Client: The target is a DUF192 domain-containing protein from Nitrospirota: MRRRFSTWLALSAVITGGLLADDIRVARAAGAEFASIQTPSGATIKAEIADTPLKRSVGLMYRDHLKKDHGMLFFFSQPQAWSFWMKNTKIALDLIWIDGKQRVTHIERNVPICTKSDDSCPQYRPHSDDAMYVLEIAGGTVDGYKIEKGSKLQFGQP

The starting design is a 67-residue minibinder: MEPIRLILSGSEKLSEEQISKLEKILKEQSSDEDFENVFAYDKRTGLEERVSREDLIDFVETMKEFL

Structure prediction before any mutation:
């Protein structure tokens, strides 16, 4: 088993110039992937995709705003009663658990922010072990989409 | 190469020291092919998954914003 010491990259940072901190932040924001979710009301939700462990761990933490037609759609590799919390989340959310057939199994409405930054924030989980996805949207908006337990949501797989 | 495990405790505010350790991993494993032995373990769920190099870059950039 061998690892070669990589010495070949030292040169490229000098030639291409520097990235400013502001430029880096803009580039990250522009790189988000989105899914379009068809709801029973006929309206769509534009949801950022969280399909890796690091994206899921960050979630919507530190966000100051979430547009009412935007959200985040969490993709999991296996069905479970996935637990969510509002740690470091600055906006109230509706949390929607969705099974592998894209049917809603559980909803937590108007989940309040948690002002604590440690592990003492309340956790929210569904009553069944079948969630493959979780959708987070702006708090108080789920009923306007006519989303309820048993609703079919339509979205593509990544 | 030994596996590297990133422990996700649900407390994602990172210190400068923790960020420096992650940046060292990225520097020492400079290609995607070398990055196969990095895993994230979520203590809340027990889930362990492979971490891509690009996801770790994005994570570090995000967490540096909140130092």

Consultant: All structures and outcomes here are computed predictions, so real binding may differ.

Client: The first trial is E49L. Binder E49, on strand 3, rests against target P53 and forms a salt bridge with target R56. Would you expect the substitution to destabilise the complex?

Consultant: Yes, likely by a lot, so the starting design remains the parent sequence. The variant cannot be placed reliably on the target. Leucine has no charge to pair with arginine, which suggests the salt bridge matters.

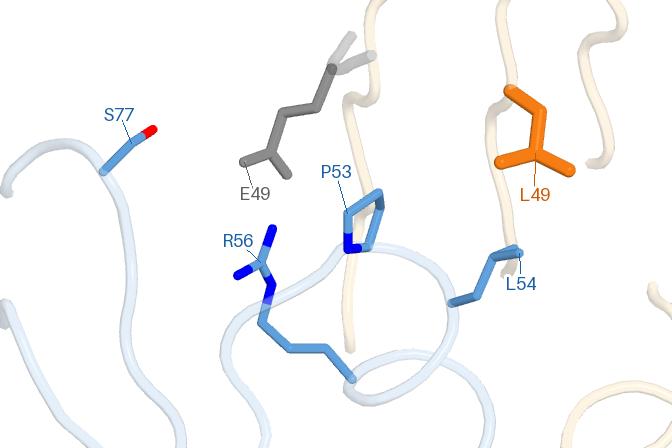
E49L overlaid on the earlier pose, with the old side chain gray, the new one orange and target P53, L54, R56 and S77 blue. The close-ups each come from a single predicted structure, whose polar contacts are dashed; the description keeps to bonds found in a majority of the models.

Client: Binder T45 sits in a loop against target W82. Is T45F likely to harm binding?

Consultant: No, it is likely beneficial, and it enters the parent sequence. In a shifted pose, phenylalanine contacts target R56, F76, W82 and F84. The ring probably covers this largely aromatic patch better than a small threonine can.

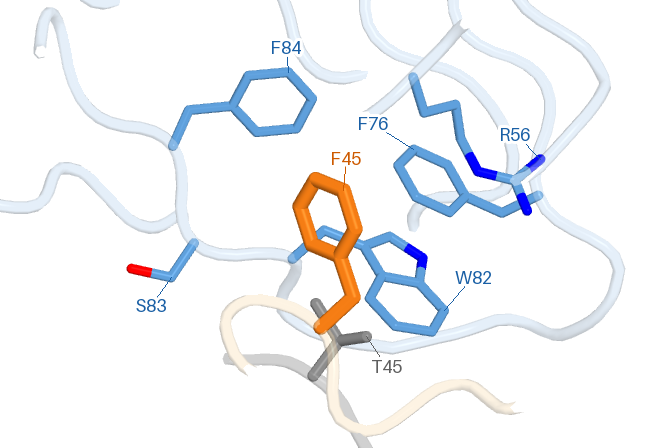
T45F with target R56, F76, W82 and F84.

Client: Binder F59, on helix 3, lies against target L54 and V58. F59R: keep or toss?

Consultant: Toss; predicted binding worsens sharply. The binder shifts, and arginine meets target D23 instead. A charged side chain is presumably a poor partner for those two hydrophobic residues.

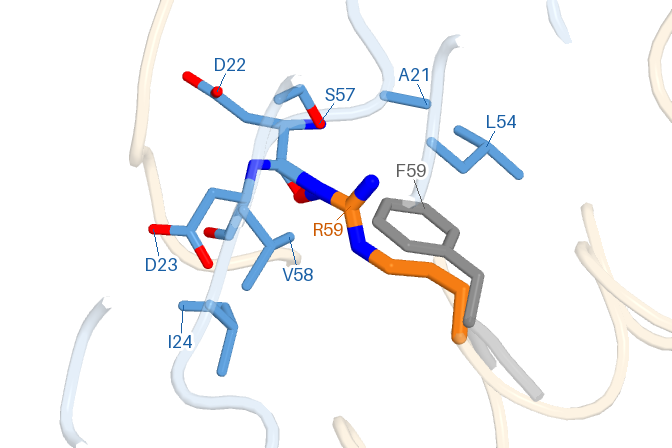
F59R with target D23, L54 and V58.

Client: Next is D42W+V51T+F66K. Binder D42 on strand 2 grazes target P53 and S57, loop residue V51 touches target L54, and F66 on helix 3 touches target Y62. Does the set improve binding, or is it a liability?

Consultant: It is a major predicted liability. No dependable pose emerges. Making two hydrophobic contact residues more polar may hurt, as may the bulky tryptophan, but their effects cannot be separated.

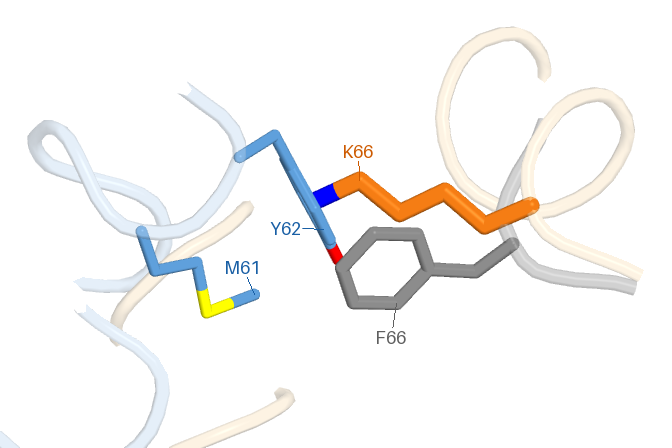
F66K overlaid on the earlier pose, with target M61 and Y62.

Client: Would you expect N37V+R44E+F66Y to destabilise the complex? Binder N37 on helix 2 has no steady contact, loop residue R44 touches target W85 and hydrogen bonds to the target's R56 backbone, and F66 meets target Y62.

Consultant: Yes, it is likely much less stable. The pose is again uncertain. Glutamate cannot donate arginine's hydrogen bond, which is one possible cause. Both this set and the previous one alter binder F66, but neither isolates it.

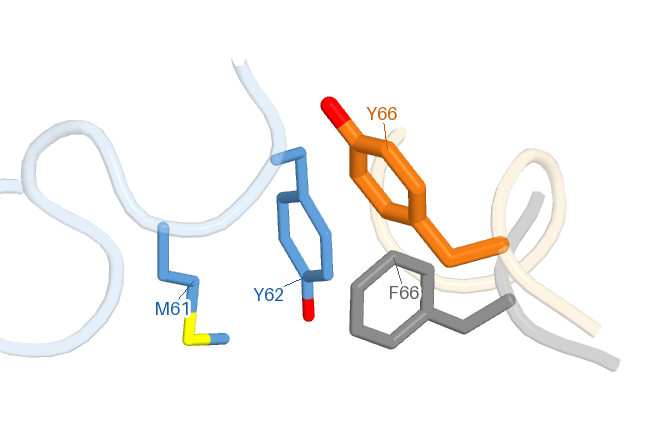
F66Y overlaid on the earlier pose, with target M61 and Y62.

Client: F59A removes the ring that contacts target L54 and V58. Is that likely to be harmful?

Consultant: Yes, likely very harmful. Alanine reaches only target L54, and the shifted binder loses contacts with target T52 and M61. A methyl group seems too small to span this surface.

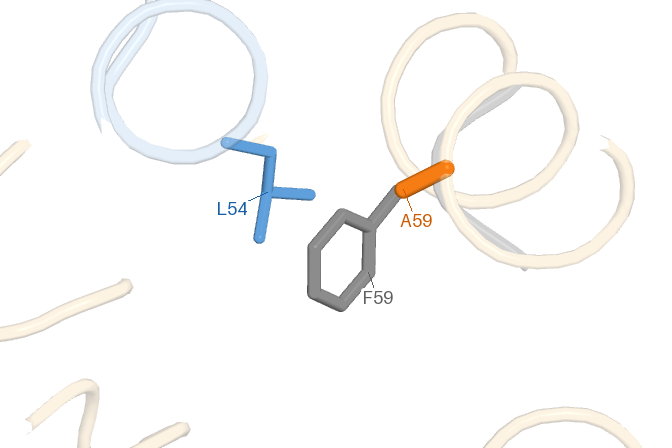
F59A with target L54.

Client: Binder loop residue E12 forms a salt bridge with target K87. Keep or toss E12N?

Consultant: Toss; binding is expected to worsen. Asparagine only brushes target L19, L20 and Y62, and the pose moves. The charge pair probably helps hold this loop in place.

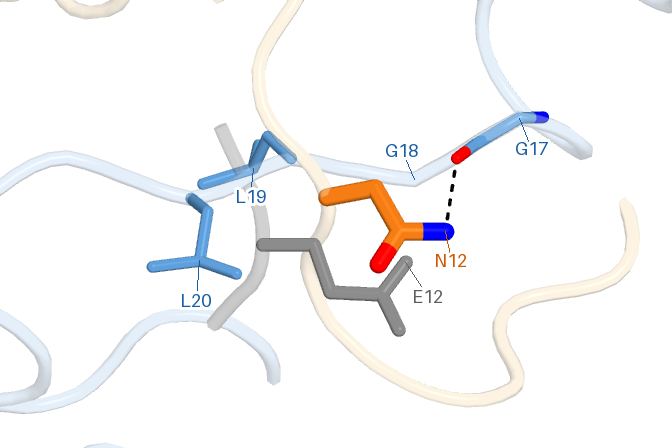
E12N with target G17, G18, L19 and L20.

Client: Does F59M improve on phenylalanine's fit against target L54 and V58, or is it a liability?

Consultant: It is predicted to be a large liability. Methionine keeps target L54 but misses V58, and contacts with target T52 and M61 disappear. Hydrophobicity alone appears insufficient; the broad, rigid ring may be what fits.

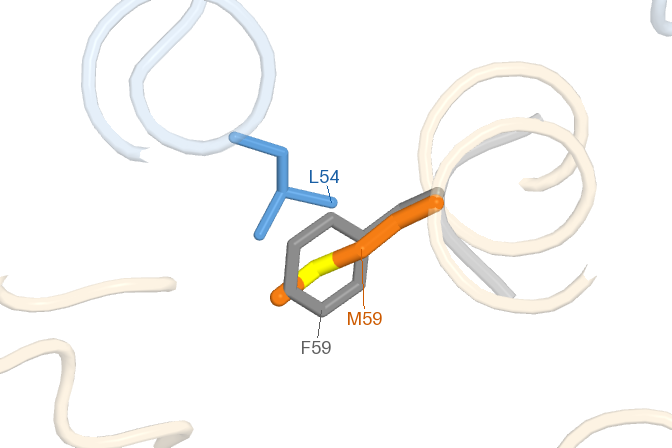
F59M with target L54.

Client: Binder A40 on strand 2 touches target P53, while binder R44 meets target W85 and the R56 backbone. Would you expect A40V+R44F to destabilise the complex?

Consultant: No, it is likely stabilised, and both substitutions join the parent sequence. Valine contacts target P53 and L54, and phenylalanine lies against target S83, F84, W85 and Q123. Broader packing plausibly outweighs the lost hydrogen bond, though neither substitution can take the credit alone.

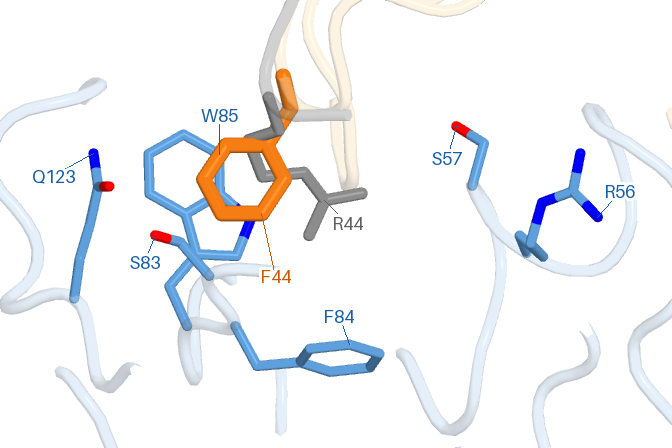
R44F with target S83, F84, W85 and Q123.

Client: Binder D55 on helix 3 now rests against target T52. Is D55E likely to harm binding?

Consultant: Yes, it is likely harmful. The pose shifts, yet glutamate keeps the same charge and still touches target T52, so the contacts do not explain the loss.

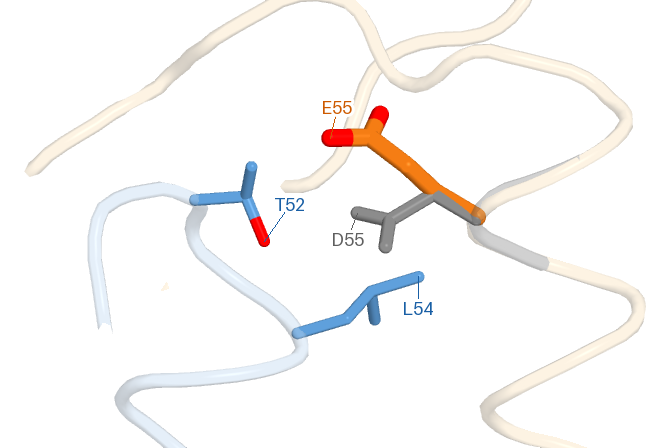
D55E with target T52 and L54.

Client: Binder L47 on strand 3 contacts target F76 and W82. L47W: keep or toss?

Consultant: Toss; modelled binding is far worse. Tryptophan touches target R56, F76, S77, Q78 and W82, but the binder adopts a different pose. The large ring may not fit the earlier arrangement, so touching more residues need not help.

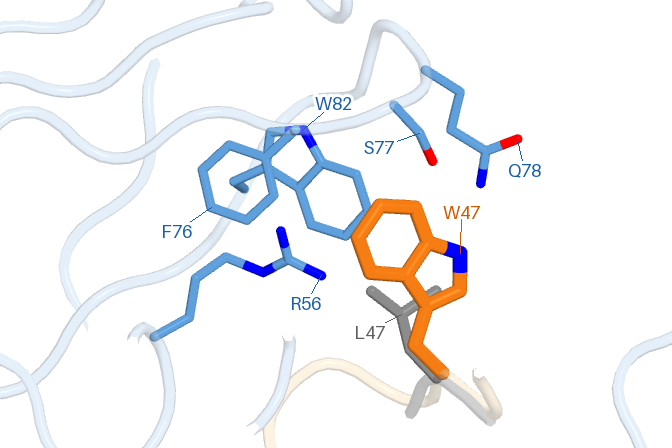
L47W with target R56, F76, S77, Q78 and W82.

Client: Binder F44 lies against target S83, F84, W85 and Q123. Is F44I an improvement or a liability?

Consultant: A severe liability, by prediction. Isoleucine retains only target W85, and binder S11 loses its backbone hydrogen bond to target S57. A flat ring probably covers this site in a way a short, branched chain cannot.

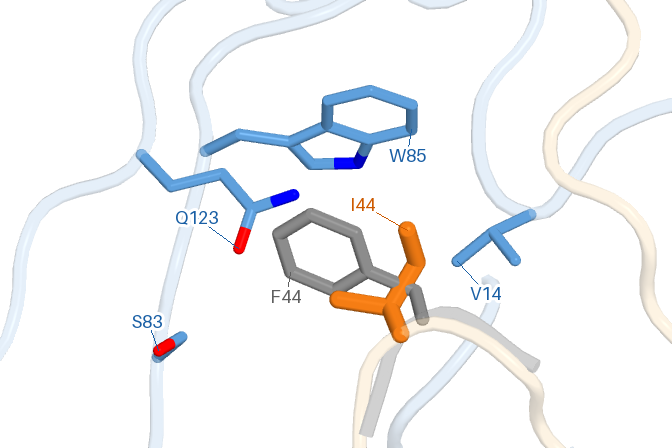
F44I with target S83, W85 and Q123.

Client: Binder loop residue S9 only skims target W85. Would you expect S9K to destabilise the complex?

Consultant: No, the complex is likely stabilised, and S9K is carried forward. Lysine forms a salt bridge with target D119, and binder E49 gains a hydrogen bond to target S77. Lysine's reach and positive charge probably account for the gain.

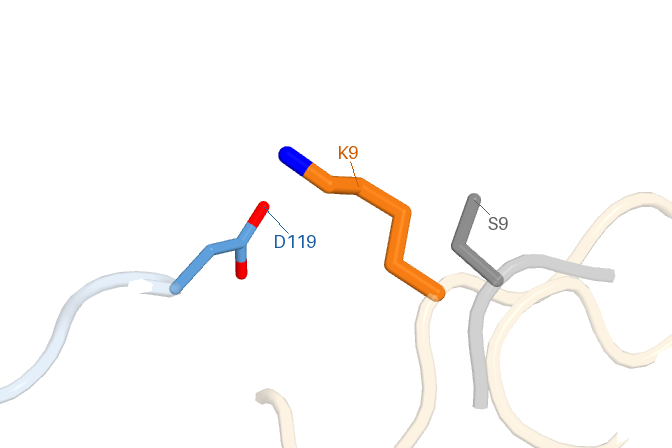
S9K with target D119.

Client: Is E12V+F59D likely to be harmful? Binder E12 pairs with target K87, though it lies near the like-charged target D119, and binder F59 still covers target L54 and V58.

Consultant: Yes, likely very harmful. Valine makes only glancing contacts. Aspartate hydrogen bonds to target T52 and touches target L54 and K55, while binder S11 loses hydrogen bonds. Any relief of repulsion seems outweighed by losing the salt bridge and the ring, consistent with the single substitutions at these positions.

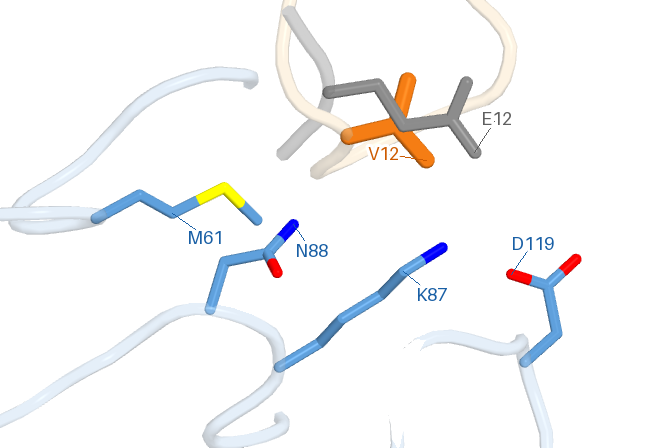
E12V with target M61, K87, N88 and D119.

Client: On helix 3, binder I57 has no lasting contact, whereas F59 has target L54 and V58. Keep or toss I57Y+F59N?

Consultant: Toss; expected binding falls steeply. Tyrosine finds no steady partner. Asparagine touches target L54 and hydrogen bonds to the target's K55 backbone, but misses V58. Losing the phenylalanine is the likelier cause, though the pair does not isolate it.

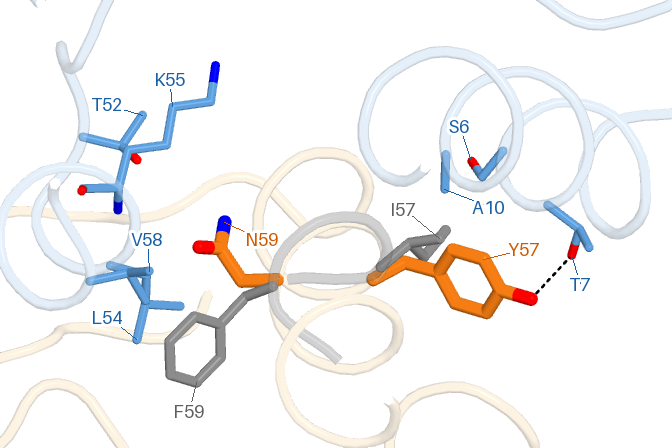
I57Y+F59N with target T52, L54, K55 and V58.

Client: Binder L8 on strand 1 lightly touches target P53, L54 and S57, and binder E12 pairs with target K87. Does L8Y+E12M improve binding, or is it a liability?

Consultant: It is a large liability in the predictions. Tyrosine settles against target S57, while methionine only grazes target K87 and nearby residues. The missing salt bridge is again a plausible cause, but tyrosine may contribute.

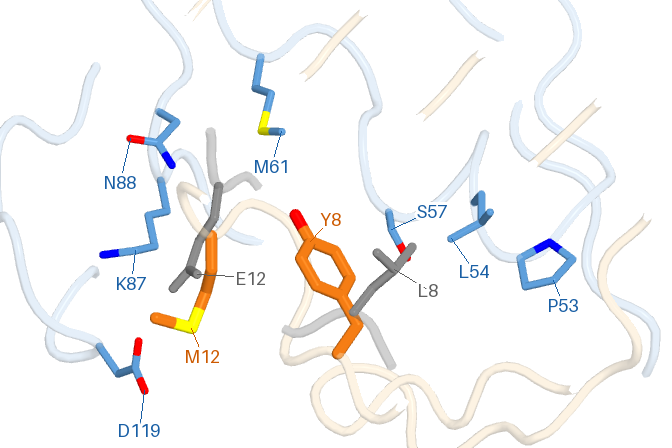
L8Y+E12M with target P53, L54, S57, K87 and D119.

Client: Would you expect G10S+S11G+L47T to destabilise the complex? Binder loop residue G10 brushes target S57, W85 and K87. Its neighbour S11 hydrogen bonds with target S57, W85 and N88 and touches target K87. Binder L47 contacts target W82.

Consultant: No, it is likely stabilised, and this becomes the parent sequence. The new S10 touches target S57 and hydrogen bonds to the target's R56 backbone and, through its own backbone, to target W85. Binder G11 preserves the backbone bonds to target S57 and N88, and T47 still meets target W82. Moving the serine may seat the loop better, but the individual contributions are unknown.

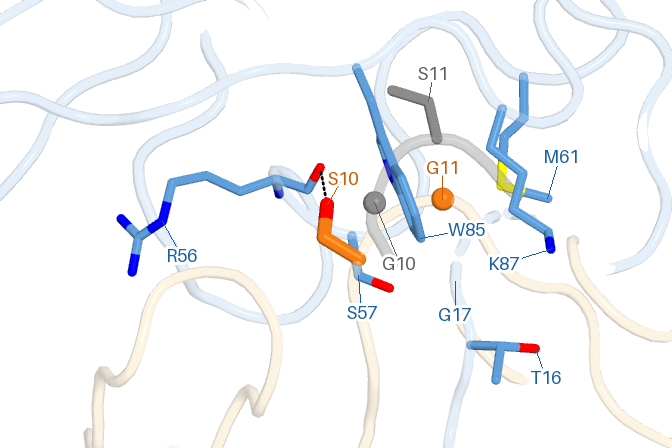
G10S+S11G with target R56, S57, W85 and K87.

Client: Binder E61 on helix 3 has no steady contact in this parent sequence. Is E61L likely to be harmful?

Consultant: No, likely neutral, and the parent sequence stays. Leucine finds no partner either, which probably explains the indifference, although some contacts elsewhere slip.

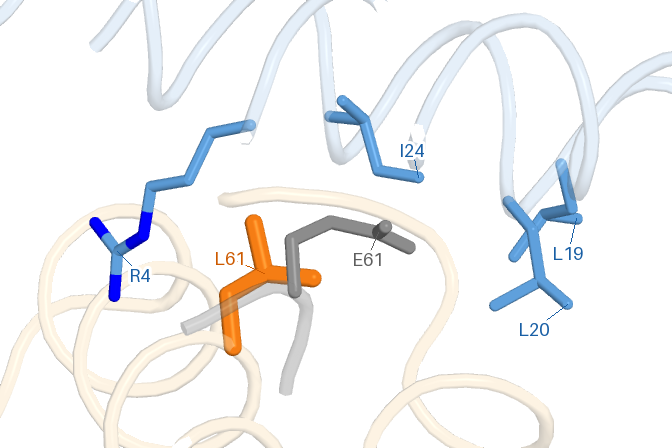
E61L with target R4, L19, L20 and I24.

Client: Binder loop residue L14 also lacks a consistent contact. L14A: keep or toss?

Consultant: Either; predicted binding is about the same, so the parent sequence retains leucine. Alanine makes no steady contact, and despite a shift in pose, this side chain seems to contribute little.

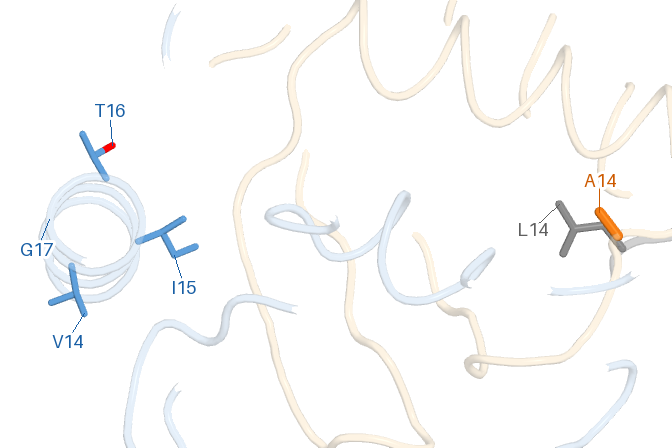
L14A with target V14, I15, T16 and G17.

Client: Which design comes out best overall?

Consultant: The one carrying S9K+G10S+S11G+A40V+R44F+T45F+L47T, which has a confidently modelled interface and is predicted to bind far better than the start: MEPIRLILKSGEKLSEEQISKLEKILKEQSSDEDFENVFVYDKFFGTEERVSREDLIDFVETMKEFL

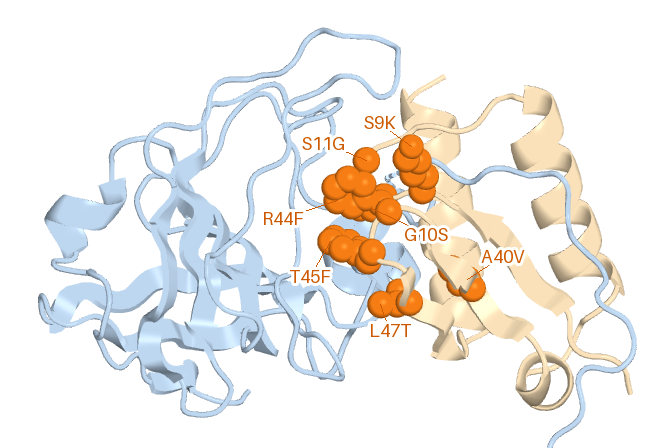
The final complex, with the target pale blue, the binder pale orange and side chains that differ from the start as orange spheres.

Client: What does this target want from a binder?

Consultant: The predictions favor phenylalanine at binder positions 44 and 45, against the target's aromatic F76, W82, F84 and W85, and at 59, spanning target L54 and V58. Valines at binder 40 and 51 add compact packing around target P53 and L54.

They also favor complementary charges: binder K9 with target D119, binder E12 with target K87, and binder E49 with target R56. Small residues at binder 10 and 11 let the loop hydrogen bond closely to the target, and aspartate is preferred to glutamate at binder 55, beside target T52.

They argue against replacing the rings at binder 44 or 59, even with the hydrophobic alternatives tried, removing the negative charge at 12 or 49, or putting tryptophan at 47, where leucine or threonine fits. Binder positions 14 and 61 appear tolerant, but the substitutions tried there offer no predicted gain.